Engineer: The target is a HAD family phosphatase from Massilicoli timonensis.

Target sequence: MKKAVIFDMDGVLIDSESVYRKQLIDYLNDKGAVFTDSDLNAIAGGTSKHYDALFHRLLGDAMGEKEVFAEMNQRYGRFQDWKSVMFPHLKELIEYLKEKGYRMIVASSSRMFEIEEIVKAIELDSYFEFYLSGEMFHESKPNPAIYIEAAKRLGLDASECVVIEDSTYGIEAAVRAHMSVIARRDDRFGYDQSEADYLIDDYREVKALLEVME

Starting minibinder: LSEPKIRVEVEANGRRYEVSLREAKEPKVRYNAFVWNDDGDFVKLGKIYEEDGRLHAATVSADGRPLATFELASDDPEAVARQMIEEANAAQ

Folding the sequences together gives this model.
């Protein structure tokens, strides 16, 4: 029986990848970088290590994730309208999960202050017991450490947890943690979602899927 | 009946249904079956399993009450979905 739902943030709670990908393309073009869709797909839903590797290759060793996103923030400003990019029926699902006594947390590659800001901006902060940030772990997704720690803090077995993810790396991390995975289908960014247990098009599907999961 | 996720639209009893068959993880169950109801909710319709080398289905009501168990007449997804809907409606 499933007792907890572990949410990724980017591409699960909010459609952040579409916002940032457009700006990144414009930025890299302005810097005269030569890159491909495959380069961008390889970092979609990725971690600081993935971004650092790409940016060092395209822009030189002084230009990693921190430097690039600082310049992008200076050029474009911080995106703030997170409620406008929440996925449909997400709030309905979260209210259902609370009513049924499921425990809920966020496990995201983002920094803790970003998780706190975004979850508060979309008014879901009261539903989550705690957050796990990628900055707390030496190795990032697809390493399963963040999901293993989630189960540990919840005091649950991996078999009692369900992860909602979208990205190649996030799905692999959850699989390696031996957790059930529901993937929110997204064909826009080159994700390989084939390892997920279920692929959904609508958050209204999750309720019934949880009832048939172990 | 071989794909991990099968979506079919069928008409039964003068109504349209969108049925989703999802490959099951449970032992001895081939598929769990779901339907979109008139309120836009995604709810369980039943399960499909193999018994004595033949496909069978068991249907449930919206509140999870067992309704009917029967042998499937076909392994065609549309025929399966239609039969499950018709059997569930008849058992109510």
């Amino acid at each position: 029986m499933k007792k907890a739902v572990i949410f990724d943030m980017d591409g699960v709670l909010i459609d952040s990848e579409s916002v940032y990908r457009k700006q990144l393309i414009d930025y890299l073009n302005d810097k005269g970088a030569v890159f491909t869709d495959s380069d961008l797909n390889a970092i979609a839903g990725g971690t600081s290590k993935h971004y650092d590797a790409l940016f060092h290759r395209l822009l030189g060793d002084a230009m990693g994730e921190k430097e690039v996103f600082a310049e992008m923030n200076q050029r474009y400003g911080r995106f703030q309208d997170w409620k406008s990019v929440m996925f449909p029926h997400l709030k309905e699902l979260i209210e259902y999960l609370k009513e049924k006594g499921y425990r809920m947390i966020v496990a995201s590659s983002s920094r803790m202050f970003e998780i706190e800001e975004i979850v508060k901006a979309i008014e879901l902060d009261s539903y989550f017991e705690f957050y796990l940030s990628g900055e707390m772990f030496h190795e990032s997704k697809p390493n399963p450490a963040i999901y293993i720690e989630a189960a540990k803090r919840l005091g649950l077995d991996a078999s009692e947890c369900v992860v909602i993810e979208d990205s190649t790396y996030g799905i692999e991390a959850a699989v390696r943690a031996h957790m059930s995975v529901i993937a929110r289908r997204d064909d826009r960014f080159g994700y390989d979602q084939s390892e997920a247990d279920y692929l959904i098009d609508d958050y209204r599907e999750v309720k019934a899927l949880l009832e048939v999961m172990e | 009946l071989s794909e991990p996720k099968i979506r079919v639209e069928v008409e039964a009893n003068g109504r349209r249904y969108e049925v989703s068959l999802r490959e099951a993880k449970e032992p001895k169950v081939r598929y769990n079956a779901f339907v979109w109801n008139d309120d836009g909710d995604f709810v369980k319709l039943g399960k499909i399993y193999e018994e004595d080398g033949r496909l069978h289905a068991a249907t449930v009501s919206a509140d999870g009450r067992p309704l009917a168990t029967f042998e499937l007449a076909s392994d065609d997804p549309e025929a399966v979905a239609r039969q499950m809907i018709e059997e569930a409606n008849a058992a109510q």

Analyst: All structures, and all judgments of whether a change strengthens, weakens or preserves binding, are computed rather than measured.

Engineer: What does S20V in the binder do to affinity?

Analyst: It reduces predicted affinity, so the starting design remains the parent. S20, on strand 2, has no steady target contact, and the valine design cannot be placed reliably on the target. The contacts do not explain the loss.

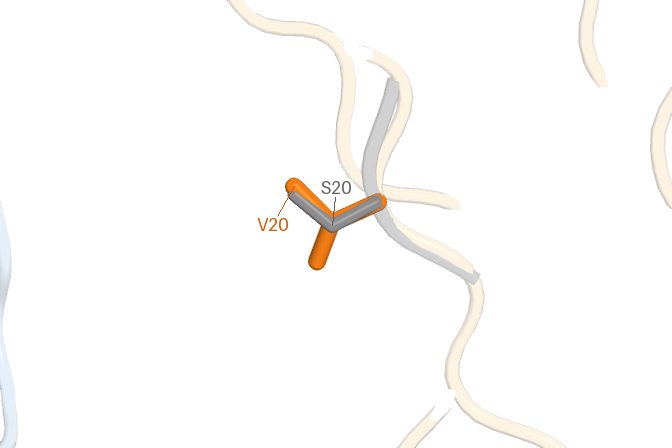
S20V, with the old side chain gray and the new one orange; target residues, blue in close-ups, are too distant to appear. The close-ups each come from a single predicted structure, whose polar contacts are dashed; the text counts only contacts that most of the models share.

Engineer: Does R22Q make the binder stick better?

Analyst: Yes, predicted binding improves, and this becomes the parent. On strand 2, arginine lies against target Y198 and forms a salt bridge with target E205. Glutamine keeps the Y198 contact and trades the bridge for a hydrogen bond to the target's L199 backbone. A neutral amide may suit the exposed backbone of that strand.

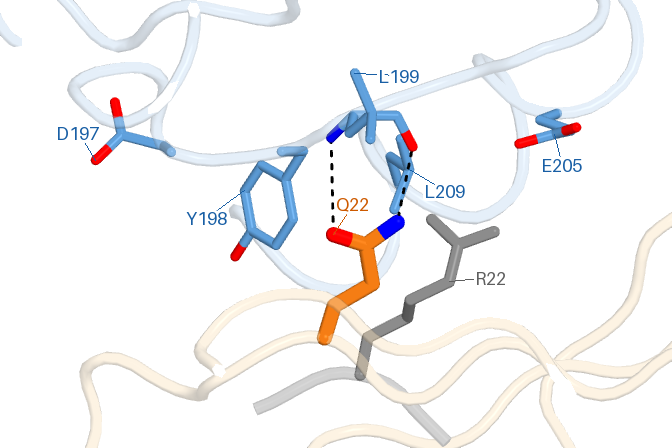
R22Q beside target Y198, L199 and E205.

Engineer: Are K5N and W36D together harmful or helpful to the complex?

Analyst: Very harmful in the prediction, so neither is kept. In the parent, K5 on strand 1 rests against target L199, and W36 on strand 3 covers target D202, R204 and E205. No reliable bound arrangement emerges afterward. Aspartate removes a broad ring and may repel those acidic residues, but its effect cannot be separated from K5N.

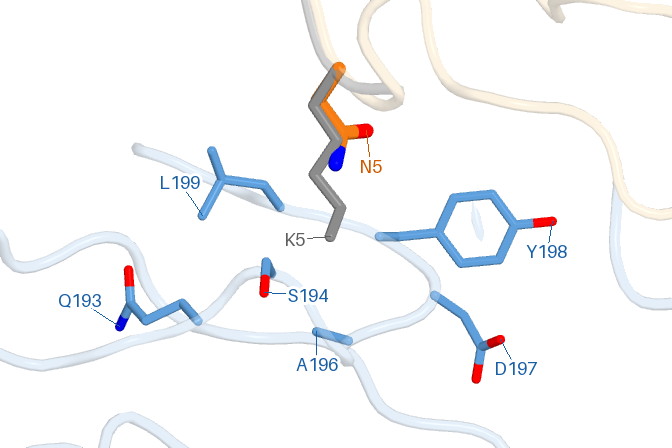
K5N overlaid on the parent's pose, near target D197, Y198 and L199.

Engineer: Does W36F disrupt association with the target?

Analyst: Yes, modelled association weakens, and tryptophan stays. Phenylalanine still meets target D202 and R204 but loses E205, and binder R7 loses its salt bridge to that same glutamate. The smaller ring probably spans too little of this patch.

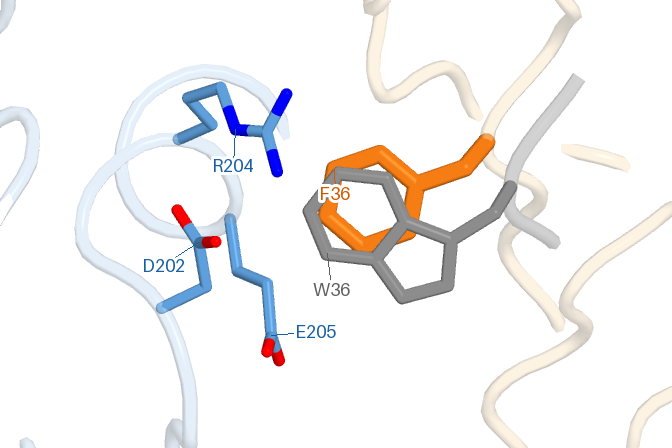
W36F with target D202, R204 and E205.

Engineer: What do F42Q and K44Q together do to affinity?

Analyst: They leave predicted affinity about the same, so the parent stands. Both sit on strand 4. Binder position 42 keeps target E205 but loses A208, while position 44 still touches target V212. Binder R7 loses its E205 bridge, and binder D41 approaches the like-charged target E92. Apparently neither original side chain is essential.

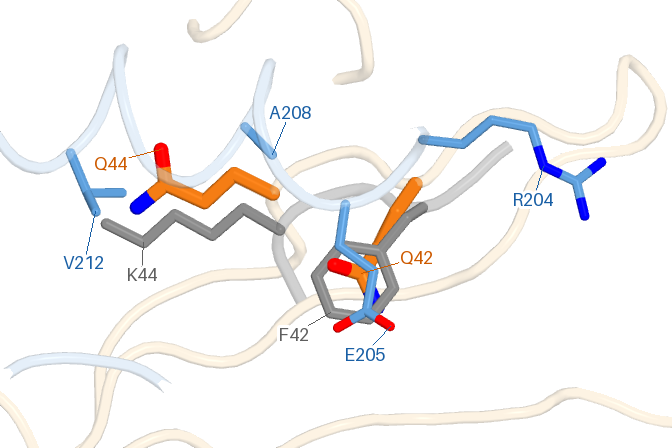
F42Q and K44Q with target E205, A208 and V212.

Engineer: Does combining K5A with F42L tighten binding?

Analyst: No, computed binding is much worse, and both are dropped. Alanine still touches target L199, and leucine retains target E205 and A208. Binder G40 gains a backbone hydrogen bond to target R204, but binder K44 leaves target V212 and binder D41 nears target E92. Losing lysine's charge beside an acidic surface may matter, though the pair does not isolate it.

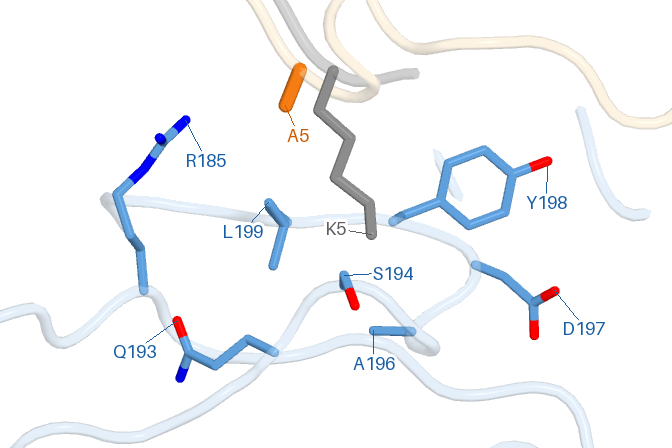
K5A near target D197, Y198 and L199.

Engineer: Does K44F help or harm the complex?

Analyst: Neither; it is predicted to be roughly neutral and is not kept. The ring contacts target V212 as lysine does, while binder R7 loses its bridge to target E205. Extra hydrophobic bulk here seems to offer no net benefit.

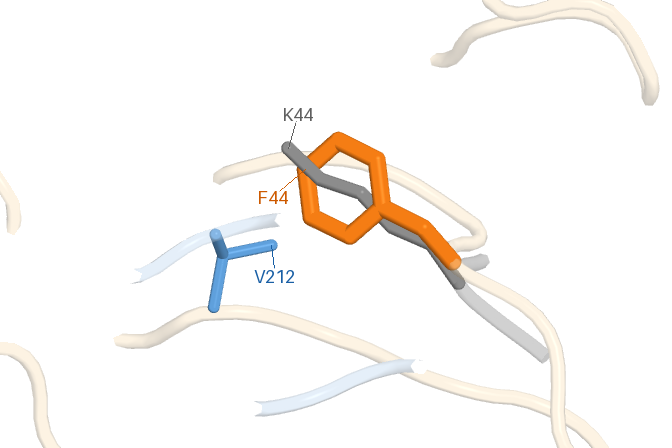
K44F beside target V212.

Engineer: Does F34M interfere with association?

Analyst: Yes, severely in the prediction, so the parent keeps F34. From strand 3, its ring contacts A208, L209 and V212 on a target helix, whereas methionine reaches only V212. This hydrophobic patch probably favors a broad, rigid ring over a slender, flexible chain.

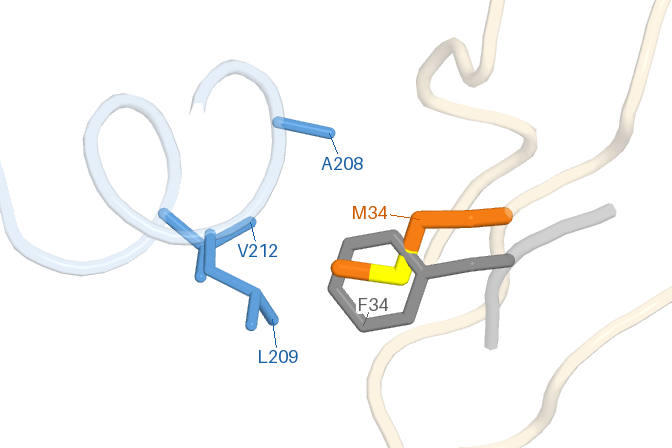
F34M with target A208, L209 and V212.

Engineer: How does Q22N affect affinity?

Analyst: Expected affinity stays about level, and glutamine remains. Asparagine, one carbon shorter, keeps target Y198 but loses the hydrogen bond to target L199. The bridge from binder R7 to target E205 also goes. That hydrogen bond therefore seems insufficient to explain the gain from R22Q; replacing a long, charged side chain may count too.

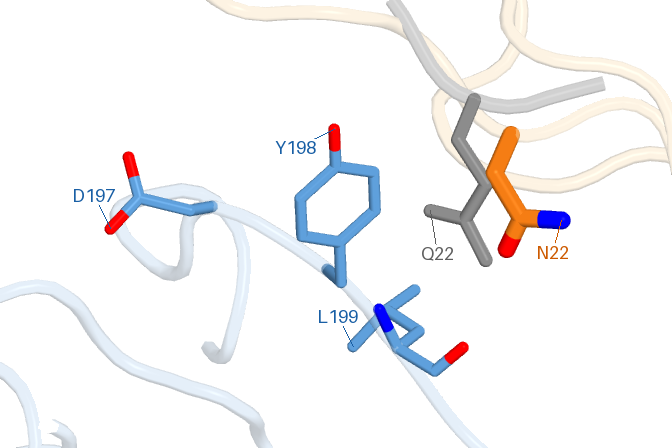
Q22N with target D197, Y198 and L199.

Engineer: Does Q22E give the binder a better grip?

Analyst: No, predicted binding falls sharply, and the parent is unchanged. Glutamate also keeps target Y198 and loses the L199 hydrogen bond. Since asparagine tolerates that loss, the likelier cause is negative charge near the target's acidic D197 and E205.

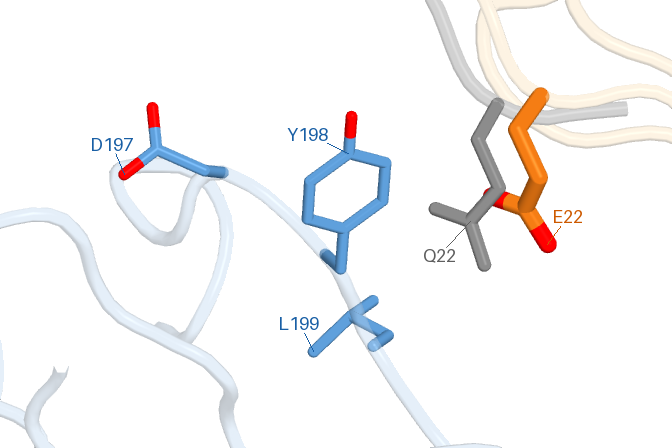
Q22E with target D197, Y198 and L199.

Engineer: Is A58Q harmful or helpful?

Analyst: Neither, by the prediction, so alanine stays. On binder strand 5, neither side chain makes lasting contact with the target, which probably explains the indifference.

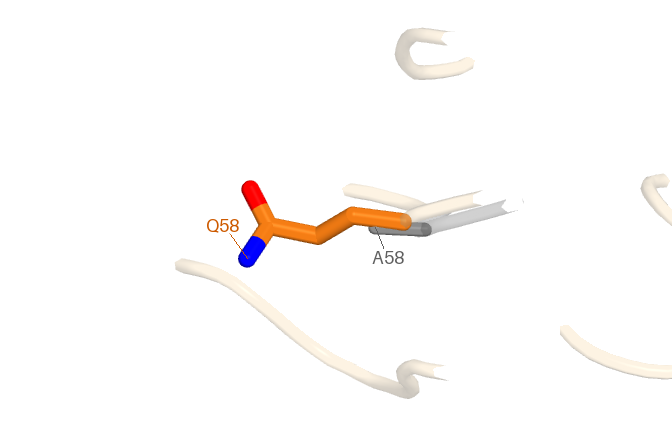
A58Q, with no target residue near enough to draw.

Engineer: Do K5E and F42H together disrupt association?

Analyst: Yes, modelled association is far weaker, and both are discarded. The parent's K5 touches target L199 and its F42 touches target E205 and A208, but this design has no dependable placement to compare. Charge reversal near the target's acidic residues is a plausible cause, though histidine may contribute.

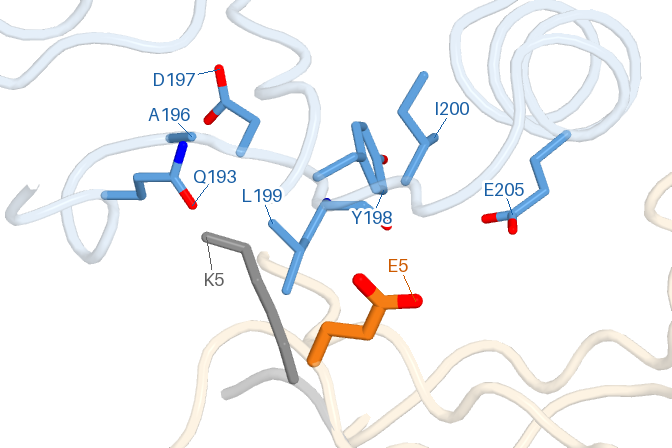
K5E overlaid on the parent's pose, near target D197, L199 and E205.

Engineer: What happens to affinity with K5V plus F42A?

Analyst: Predicted affinity drops steeply, so the parent stands. The same two positions become smaller and nonpolar, and the complex is too uncertain to assign new contacts. Lost charge, lost packing or both could be responsible.

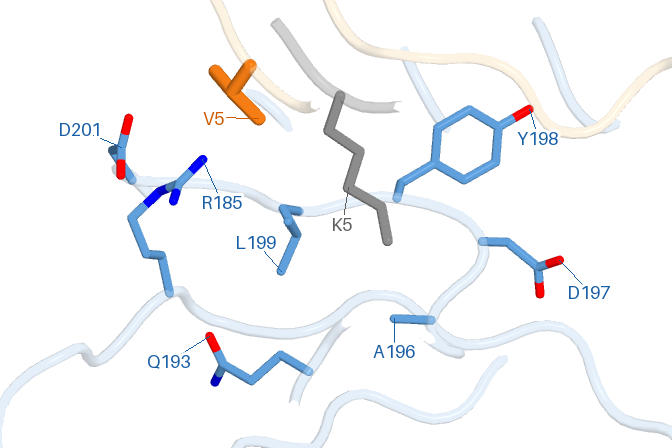
K5V near target D197, L199 and D201.

Engineer: Does S20V plus F42S make the binder stick better?

Analyst: Yes, computed binding improves, and both enter the parent. Binder position 20 goes from no steady contact to grazing target E205. Serine at 42 keeps target E205 and gives up A208. Nearby, binder G40 gains a backbone hydrogen bond to target R204, and binder D41 forms a salt bridge with target K207.

A small side chain may let strand 4 settle differently against the helix. Still, neither change earns the credit alone: F42S never appears by itself, and S20V alone lowers predicted binding in the starting design.

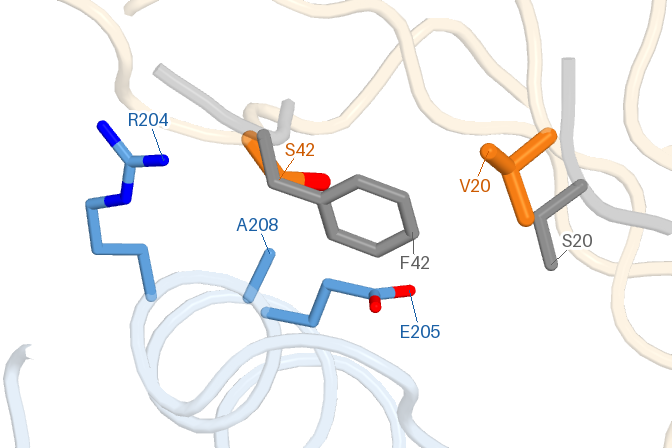
F42S and S20V with target R204, E205 and A208.

Engineer: Is N32Y harmful or helpful to the complex?

Analyst: Helpful in the prediction, and it is carried forward. On strand 3, both side chains contact target V212. Tyrosine adds no new partner, but its ring may cover that nonpolar valine better than a small amide does.

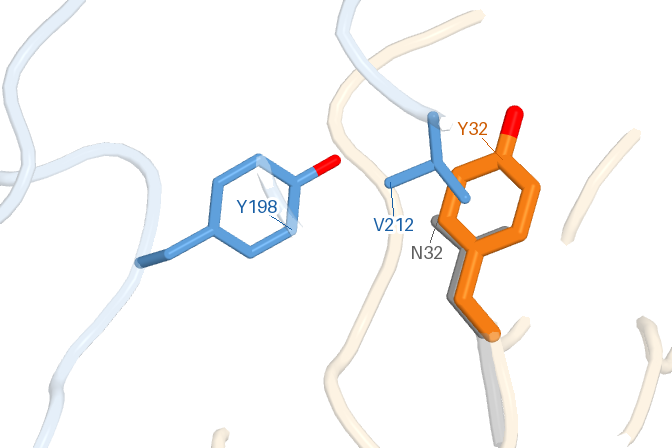
N32Y with target Y198 and V212.

Engineer: Do K5E and W36Y together disrupt association?

Analyst: Yes, predicted association suffers greatly, and neither is kept. In this parent, K5 lies against target L199, hydrogen bonds to its backbone and forms salt bridges with target D201 and E205, despite the nearby positive target R185. Binder W36 still covers target D202, R204 and E205. The new design has no trustworthy pose. Glutamate could turn those bridges into repulsion, and tyrosine may cover less than tryptophan, but their shares are unknown.

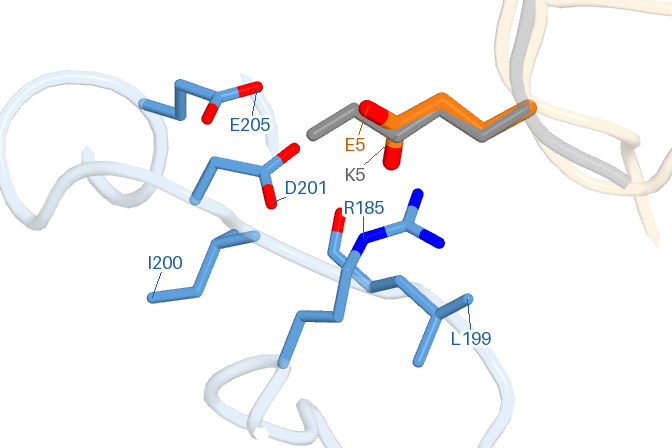
K5E overlaid on the parent's pose, near target R185, L199, D201 and E205.

Engineer: Which design comes out best overall?

Analyst: The one carrying S20V, R22Q, N32Y and F42S. It is predicted to bind far better than the start, with a confidently modelled interface.

Final sequence: LSEPKIRVEVEANGRRYEVVLQEAKEPKVRYYAFVWNDDGDSVKLGKIYEEDGRLHAATVSADGRPLATFELASDDPEAVARQMIEEANAAQ

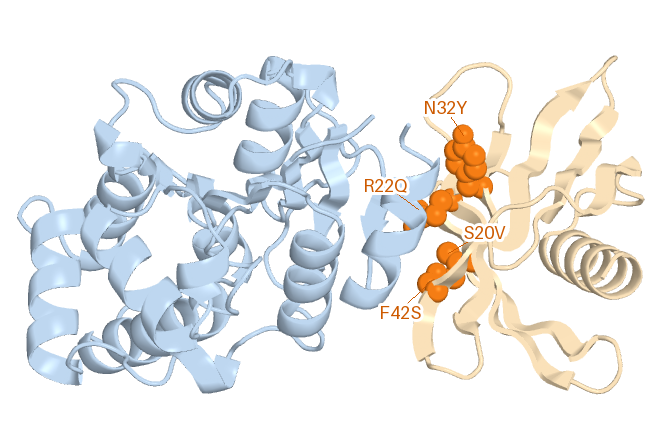
The final complex, with the target pale blue, the binder pale orange and side chains that differ from the start as orange spheres.

Engineer: What does this target want from a binder?

Analyst: The predictions favor aromatic side chains along binder strand 3: F34 against target A208, L209 and V212, Y32 against V212, and W36 across target D202, R204 and E205. They also favor a neutral amide at binder position 22, beside target Y198 and L199.

Around that core, they favor complementary charges, with binder K5 pairing with target D201 and E205, binder R7 with target D201, and binder D41 with target K207. Every design replacing K5 fares far worse, although each carries a second change. Binder positions 44 and 58 look tolerant, and position 42 can be small and polar, at least alongside V20.

The predictions argue against methionine at binder position 34, a smaller ring at 36 and negative charge at 22. Acidic residues at 5 and 36 also look risky, on the evidence of paired changes.